# A minibinder against a SocA-like Panacea domain

Let's begin with the surface the binder covered. Our target was an antitoxin SocA-like Panacea domain-containing protein from Gammaproteobacteria. It presented an acidic loop, a largely polar patch beside its N-terminus, and a C-terminal helix lined with methionines and leucines. Every structure and outcome here was computed, by scoring modelled interfaces, rather than measured.

The target sequence: MIFSEQKVAQMAAFFLARREAPMAHIKLMKLLYLADRLSMERYDAPMSDDSQCNMKNGPILSATLDLMNGSRSSDAWSALISPIRNNEVTLQRDFAWDELDELSRADLAILEEVFANFGQLKRWELVDYVHTLPEWENPGSSSKPIDSEVTFKSFGLTKVQAHEKVSMLQTRKLLGQKLAEMS

The starting binder: LEELFKNPELVEEYEKKMNPKNGERFRKTIEALKGQGEEFRVKLLARVLRSIKYGDKVMELMQ

Co-folded model of the target and the binder:
Amino acid sequence: MIFSEQKVAQMAAFFLARREAPMAHIKLMKLLYLADRLSMERYDAPMSDDSQCNMKNGPILSATLDLMNGSRSSDAWSALISPIRNNEVTLQRDFAWDELDELSRADLAILEEVFANFGQLKRWELVDYVHTLPEWENPGSSSKPIDSEVTFKSFGLTKVQAHEKVSMLQTRKLLGQKLAEMS
Amino acid sequence: LEELFKNPELVEEYEKKMNPKNGERFRKTIEALKGQGEEFRVKLLARVLRSIKYGDKVMELMQ
């Protein structure tokens, strides 16, 4: 499938609405990564379709990070998510549940579970937690793509099973590219 | 799910219940996969449907 700025904006808005207060932008990013991770475990595919990369302070979603820090501009994002101010972000406005039209029931269940499990952790507690994940490795002074095979193996899959899941992710990505080219 | 590849009227019925963006994605997925083997296209369609609002309801109804 293909990355959607509107979808990640709605994922982020879900977490901010559940918190009902400003959230550290680092914490929001880790919750979003953990949502992708849980979606991979449960449904064999990430929720965001963003690029997953390791950075010094843990895994991130690459295009979403650019949206969050303002280096990538999006009306869909800025309509829901504030700029970073004092290391925090907030909701730009209230919304009804049915306005989240990029999120399936399965997506909402994943987001709810991630918030229930991790939403009470402080930003640096979340950073500590994600540093324990098998797919995390210190990239040095830059970012480095996460090896999704390691992530699938961390769910208890054999090497062969994990490789098959990664192959299907690539097929799903190619389908998304094909759909984008169809008129 | 295989019935969706054989029944354009059923595809149209479900598409109408989705927002236009998701309905188009749903229809295009069916068209893109028509030439593929049955097991493969059903598996891949299921993954697409789980990412679409109302698509998970289609999965449930087509059980």

Each mutant was built on, and compared with, the best design so far. I'll call that the reference, and at first it was the starting binder.

## Helix 4 and its neighbours

Take S51Q, in the binder's helix 4, which scored far below the reference. S51 had hydrogen-bonded through its backbone to the target's K7. Glutamine has the same backbone, and the model could not place this mutant reliably, so the contacts left the drop unexplained.

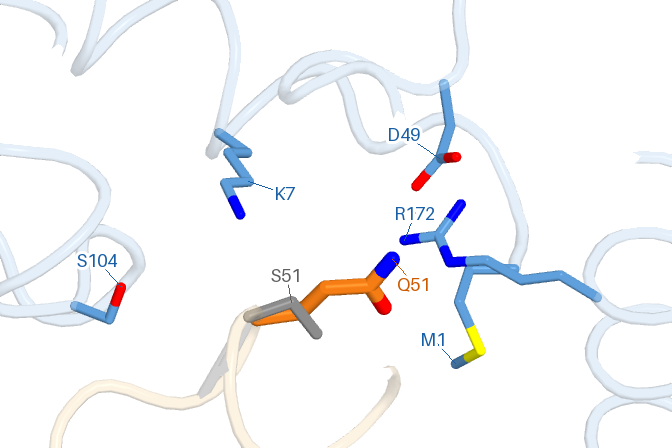
S51Q overlaid on the reference pose near target M1, K7, S104 and R172, with the old side chain gray, the new one orange and target residues blue. In every panel, a dashed line is a polar contact in that particular model; some don't hold up in repeat predictions, and the text doesn't count them.

Next door, with R50I, predicted affinity fell sharply. The arginine had rested against target Y43, while its backbone hydrogen-bonded to target S104. No dependable complex emerged to show what isoleucine did in its place.

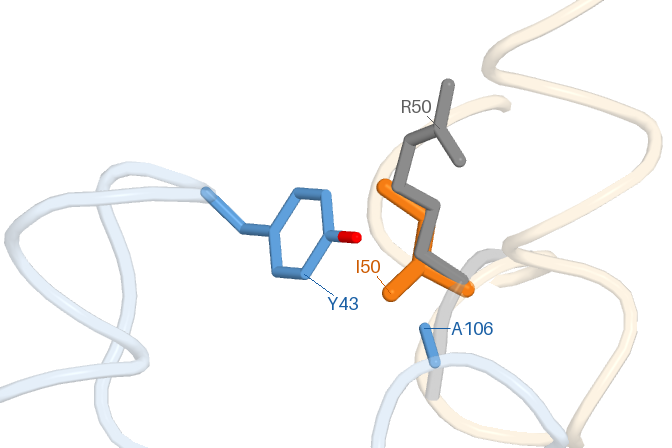
R50I superimposed on the reference pose, beside target Y43 and A106.

T29G+R47Y+V48W was less likely to bind, by the model, and its placement was uncertain. R47 had formed a salt bridge with target D44, while T29, in helix 3, and V48 had only grazed the target around L175. Glycine can destabilize a helix and tryptophan needs room, but we can't single out any one mutation.

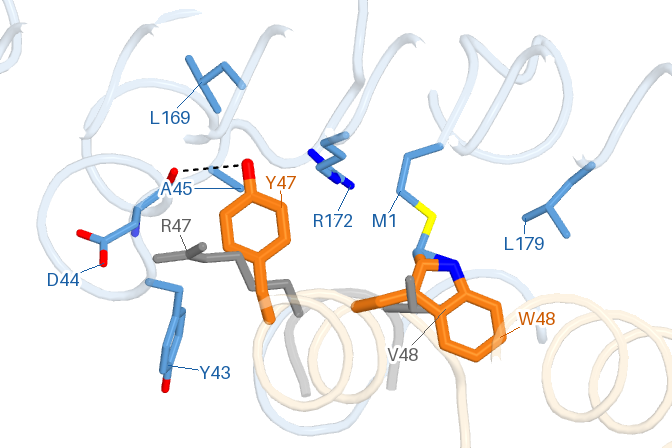
R47Y+V48W among target M1, Y43, D44, R172 and L179.

E31H+K53L+D56E was predicted to be severely damaging. Binder E31 had merely brushed target M182. In helix 5, however, K53 had hydrogen-bonded to the target backbone at D98, and D56 to that of R105 and A106. Leucine's side chain cannot hydrogen-bond, and glutamate reaches farther than aspartate. Either may have mattered, though the mutations came together and gave no trustworthy pose.

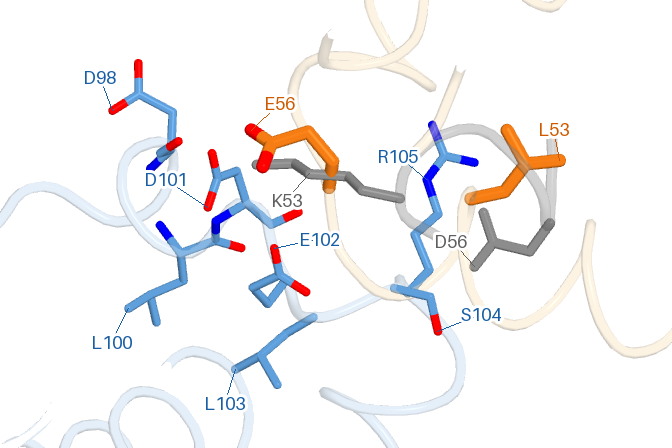
K53L+D56E laid over the reference pose, alongside target D98, D101 and R105.

## The loop between helices 4 and 5

With I52T, the modelled interface improved greatly, and this mutant became the reference. Isoleucine had made glancing contact with target S104, and threonine touched S104 and M1 just as lightly. Elsewhere, binder K21 gained a salt bridge to target D101, binder R25 gained one to E102, and binder L33 settled against L175. The binder's L44 lost contact with R172, and its D56 lost the bond to A106. Perhaps a smaller, more polar loop residue let the whole binder seat differently.

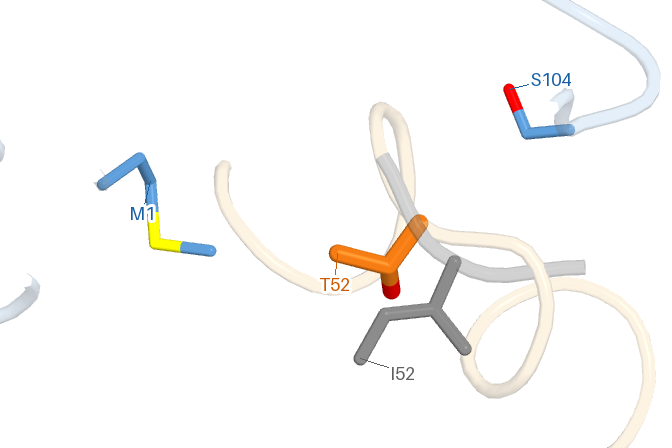
I52T beside target M1 and S104.

At the same position, T52L scored far below the new reference. Threonine's light contacts gave way to a complex the model could not settle. Since isoleucine and leucine both trailed threonine, I'd infer that a larger hydrophobic side chain suited this loop poorly.

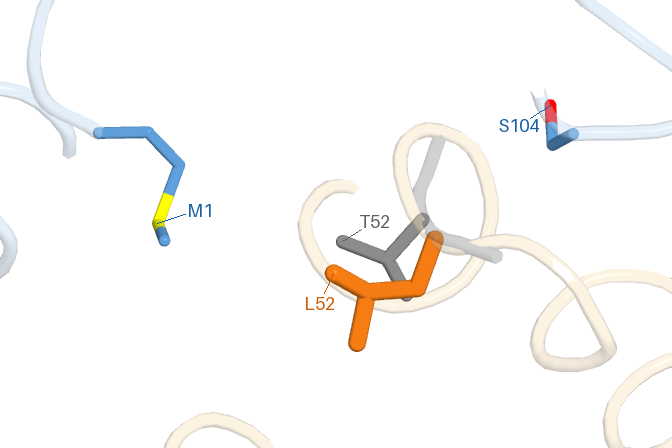
T52L beside target M1 and S104.

## Helix 3, from the acidic loop to the target's C-terminus

K21Y made predicted affinity fall steeply. The lysine had formed salt bridges with D101 and E102 in the target's acidic loop, whereas tyrosine offered a hydrogen bond to E102. Binder F40 picked up target M168, but that apparently could not make up for the missing positive charge.

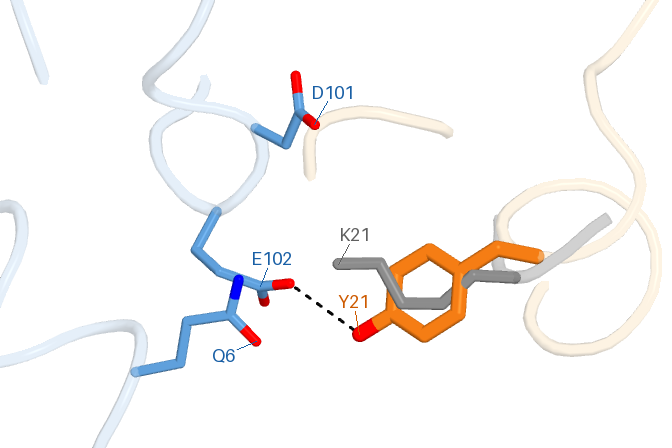
K21Y with target Q6, D101 and E102.

Farther along the helix, K28S was much less likely to bind, by the model. K28 had lain against target M182 and hydrogen-bonded to its backbone. Serine only skimmed L179 and M182, probably being too short for either job.

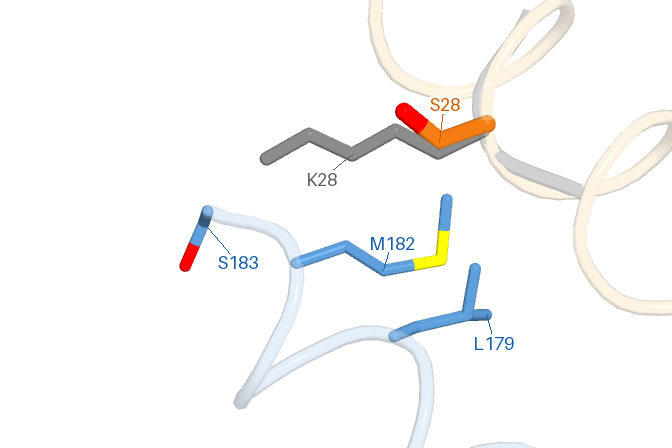
K28S near target L179, M182 and S183.

What about K28F? The modelled interface deteriorated badly. The ring leaned on target M182 and S183, and binder F40 gained contact with target M168, but lysine's hydrogen bond was gone. Bulk alone, it seems, was not enough here.

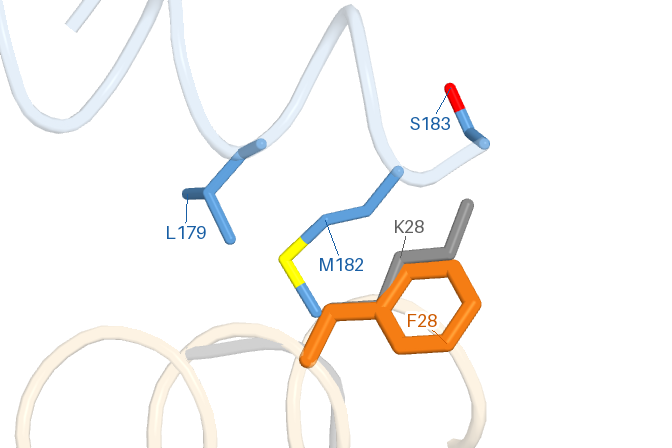
K28F near target L179, M182 and S183.

## Across the face of helices 3 and 4

R50I, now in the presence of T52, was predicted to be advantageous and joined the reference. Like arginine, isoleucine sat against target Y43 and kept the backbone hydrogen bond to S104, while binder F40 gained contact with target M168. A compact hydrophobic residue plausibly suited the tyrosine ring. Remember, though, that this mutation had scored far below the starting binder: its effect depended on the surrounding sequence.

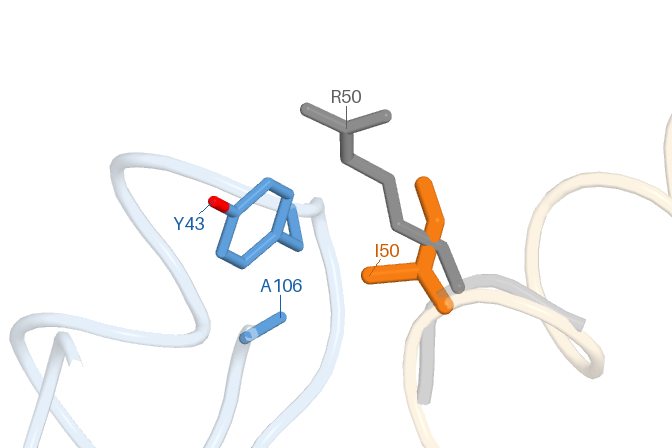
R50I beside target Y43 and A106.

On this updated reference, K21Y was again predicted to be highly damaging. This time there was no reliable pose to inspect, but losing lysine's salt bridges to target D101 and E102 remained the likely cause.

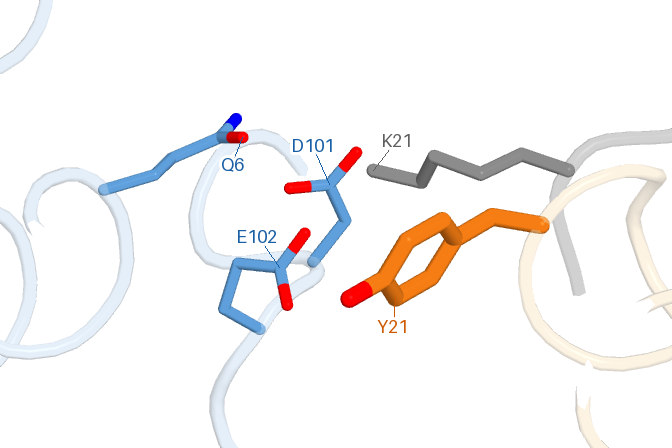
K21Y overlaid on the reference pose, near target Q6, D101 and E102.

K21M+R25L+F40Y scored far below the reference and could not be placed with confidence. K21 and R25 had both paired with the target's acidic loop, and F40 had contacted target M168 and T171. Removing the positive charges is a tempting explanation, although we can't separate it from the change at position 40.

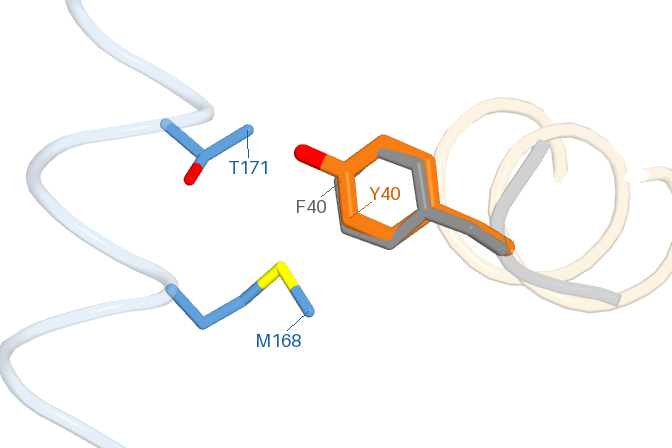
F40Y superimposed on the reference pose, next to target M168 and T171.

F40T, on its own, was predicted to be tolerated, scoring about level with the reference, which kept F40. Threonine made no lasting target contact, but binder L44 shifted from target L175 to M168 and T171, the ring's former partners. Binder V48 also lost touch with target M1. The neighbouring leucine may have compensated for the missing ring.

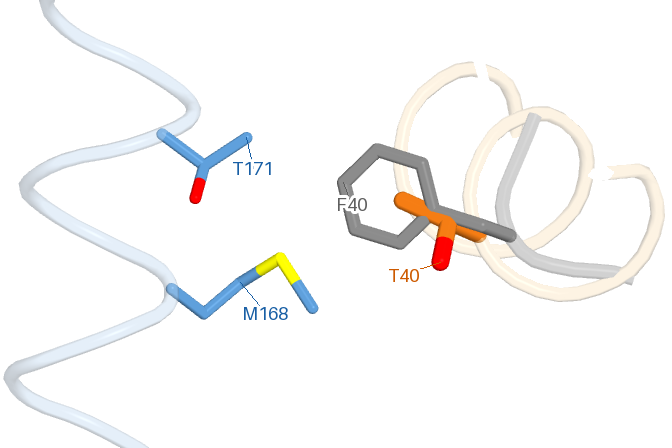
F40T next to target M168 and T171.

With K28R, predicted affinity fell. Arginine kept the charge and lay against target M182 and S183, yet lacked the hydrogen bond to the M182 backbone. Serine and phenylalanine had lacked it too, suggesting that lysine's particular reach and geometry mattered.

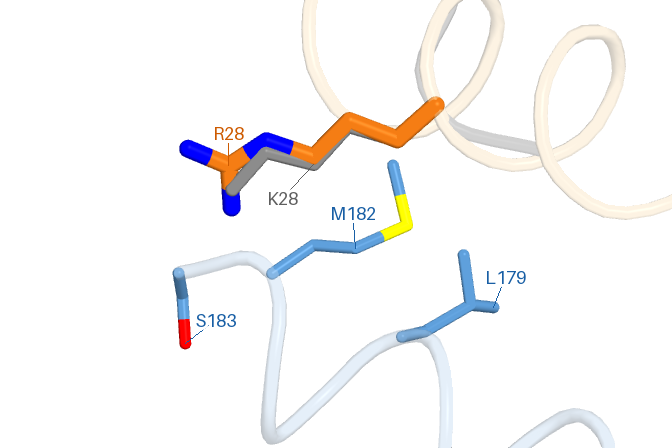
K28R near target L179, M182 and S183.

## The polar patch and its flanks

For Q36F+R47Q+S51Q, predicted affinity rose, and all three mutations were carried forward. In a binder loop, Q36 had made no persistent contact, whereas F36 nestled against T171, L174 and L175 on the target's C-terminal helix. R47Q gave up the salt bridge to target D44, leaving only faint contacts, but also removed a positive charge near target K165.

Q51 kept the backbone bond to target K7 and added hydrogen bonds to S39, R172 and the backbone of A45 and P46. An amide can both donate and accept such bonds, which fits this polar patch. Still, S51Q alone had scored far below the starting binder, so its fit probably depended on context, and the credit belongs to the combination.

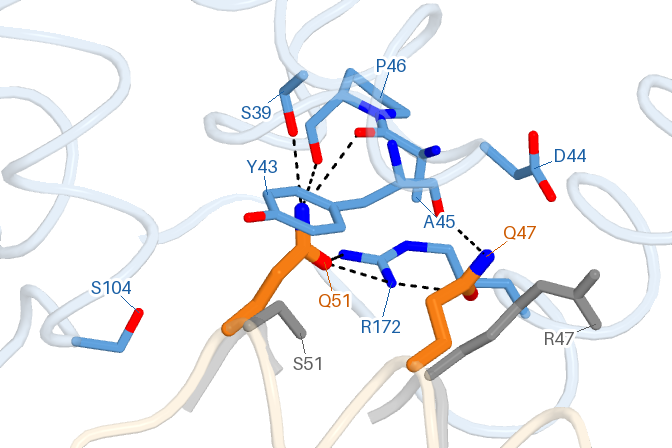
R47Q+S51Q among target S39, D44, A45, P46 and R172.

In helix 5, K53R left predicted affinity about unchanged, and the reference kept lysine. Both residues rested on target D101 and hydrogen-bonded to the L103 backbone. Arginine also reached the backbone of target L100, with no evident benefit.

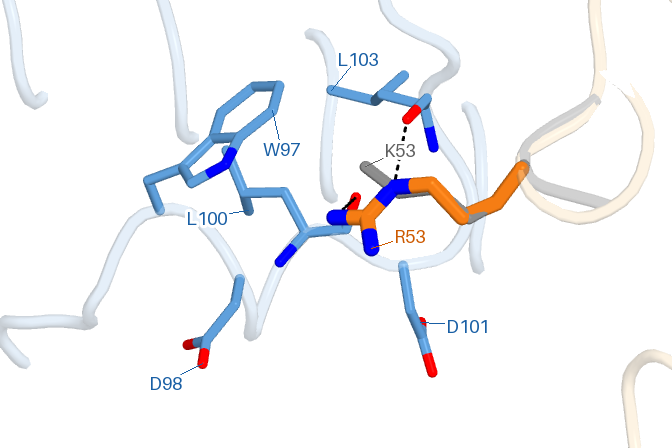
K53R alongside target D98, L100, D101 and L103.

A46S+V48I+I50T scored roughly even with the reference and was not kept. Binder position 46 still had no stable target contact. I48 retained valine's contact with target M1 and added L175, while T50 lost the packing against target Y43 but preserved the backbone bond to S104. Gains and losses may have cancelled, or each may have been small.

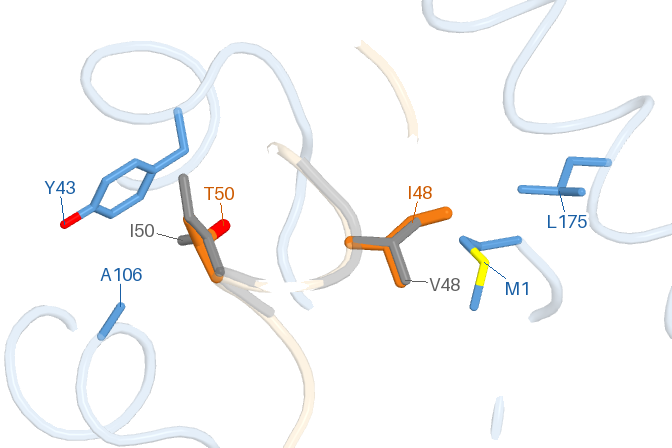
V48I+I50T with target M1, Y43, A106 and L175.

With R25Y, the modelled interface deteriorated. Arginine had formed a salt bridge with target E102, and tyrosine found no steady partner. As at position 21, the acidic loop appeared to prefer a positive charge to an aromatic ring.

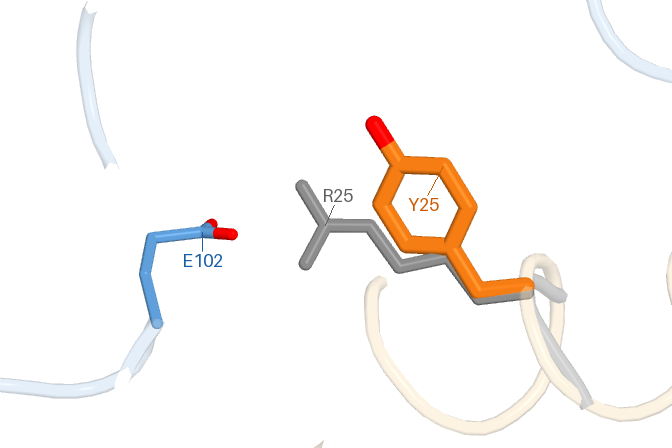
R25Y near target E102.

## The whole interface

The best design overall carried Q36F+R47Q+R50I+S51Q+I52T. It scored far above the starting binder, and its interface was predicted with confidence.

Its sequence: LEELFKNPELVEEYEKKMNPKNGERFRKTIEALKGFGEEFRVKLLAQVLIQTKYGDKVMELMQ

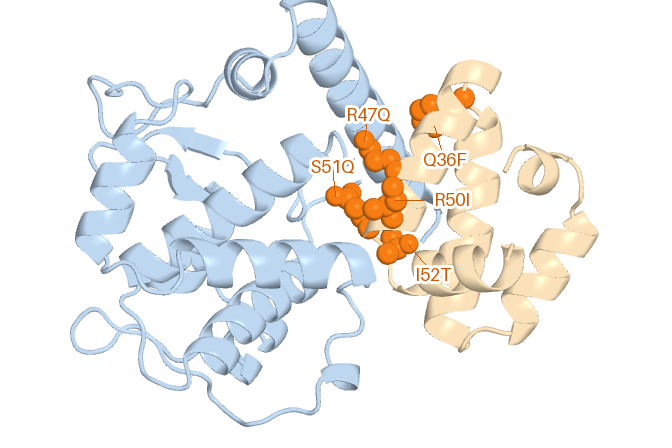
The final complex, with the target pale blue, the binder pale orange and side chains that differ from the start as orange spheres.

So what does this target want from a binder? The predictions favored positive charges at binder positions 21 and 25, facing target D101 and E102, and lysine specifically at 28, reaching the M182 backbone. At 52, they favored small, polar threonine. With that in place, isoleucine at 50 was preferred to arginine against target Y43, and phenylalanine at 36 with glutamines at 47 and 51 was favored as a set.

Around these, the binder's hydrophobic A32, L33 and L44 covered the target's C-terminal helix, while its D56 held the backbone of target R105. There was some freedom at 40, which accepted threonine, and at 53, which accepted arginine. What the predictions argued against was removing the charges opposite the acidic loop, replacing K28, or putting a larger hydrophobic residue at 52.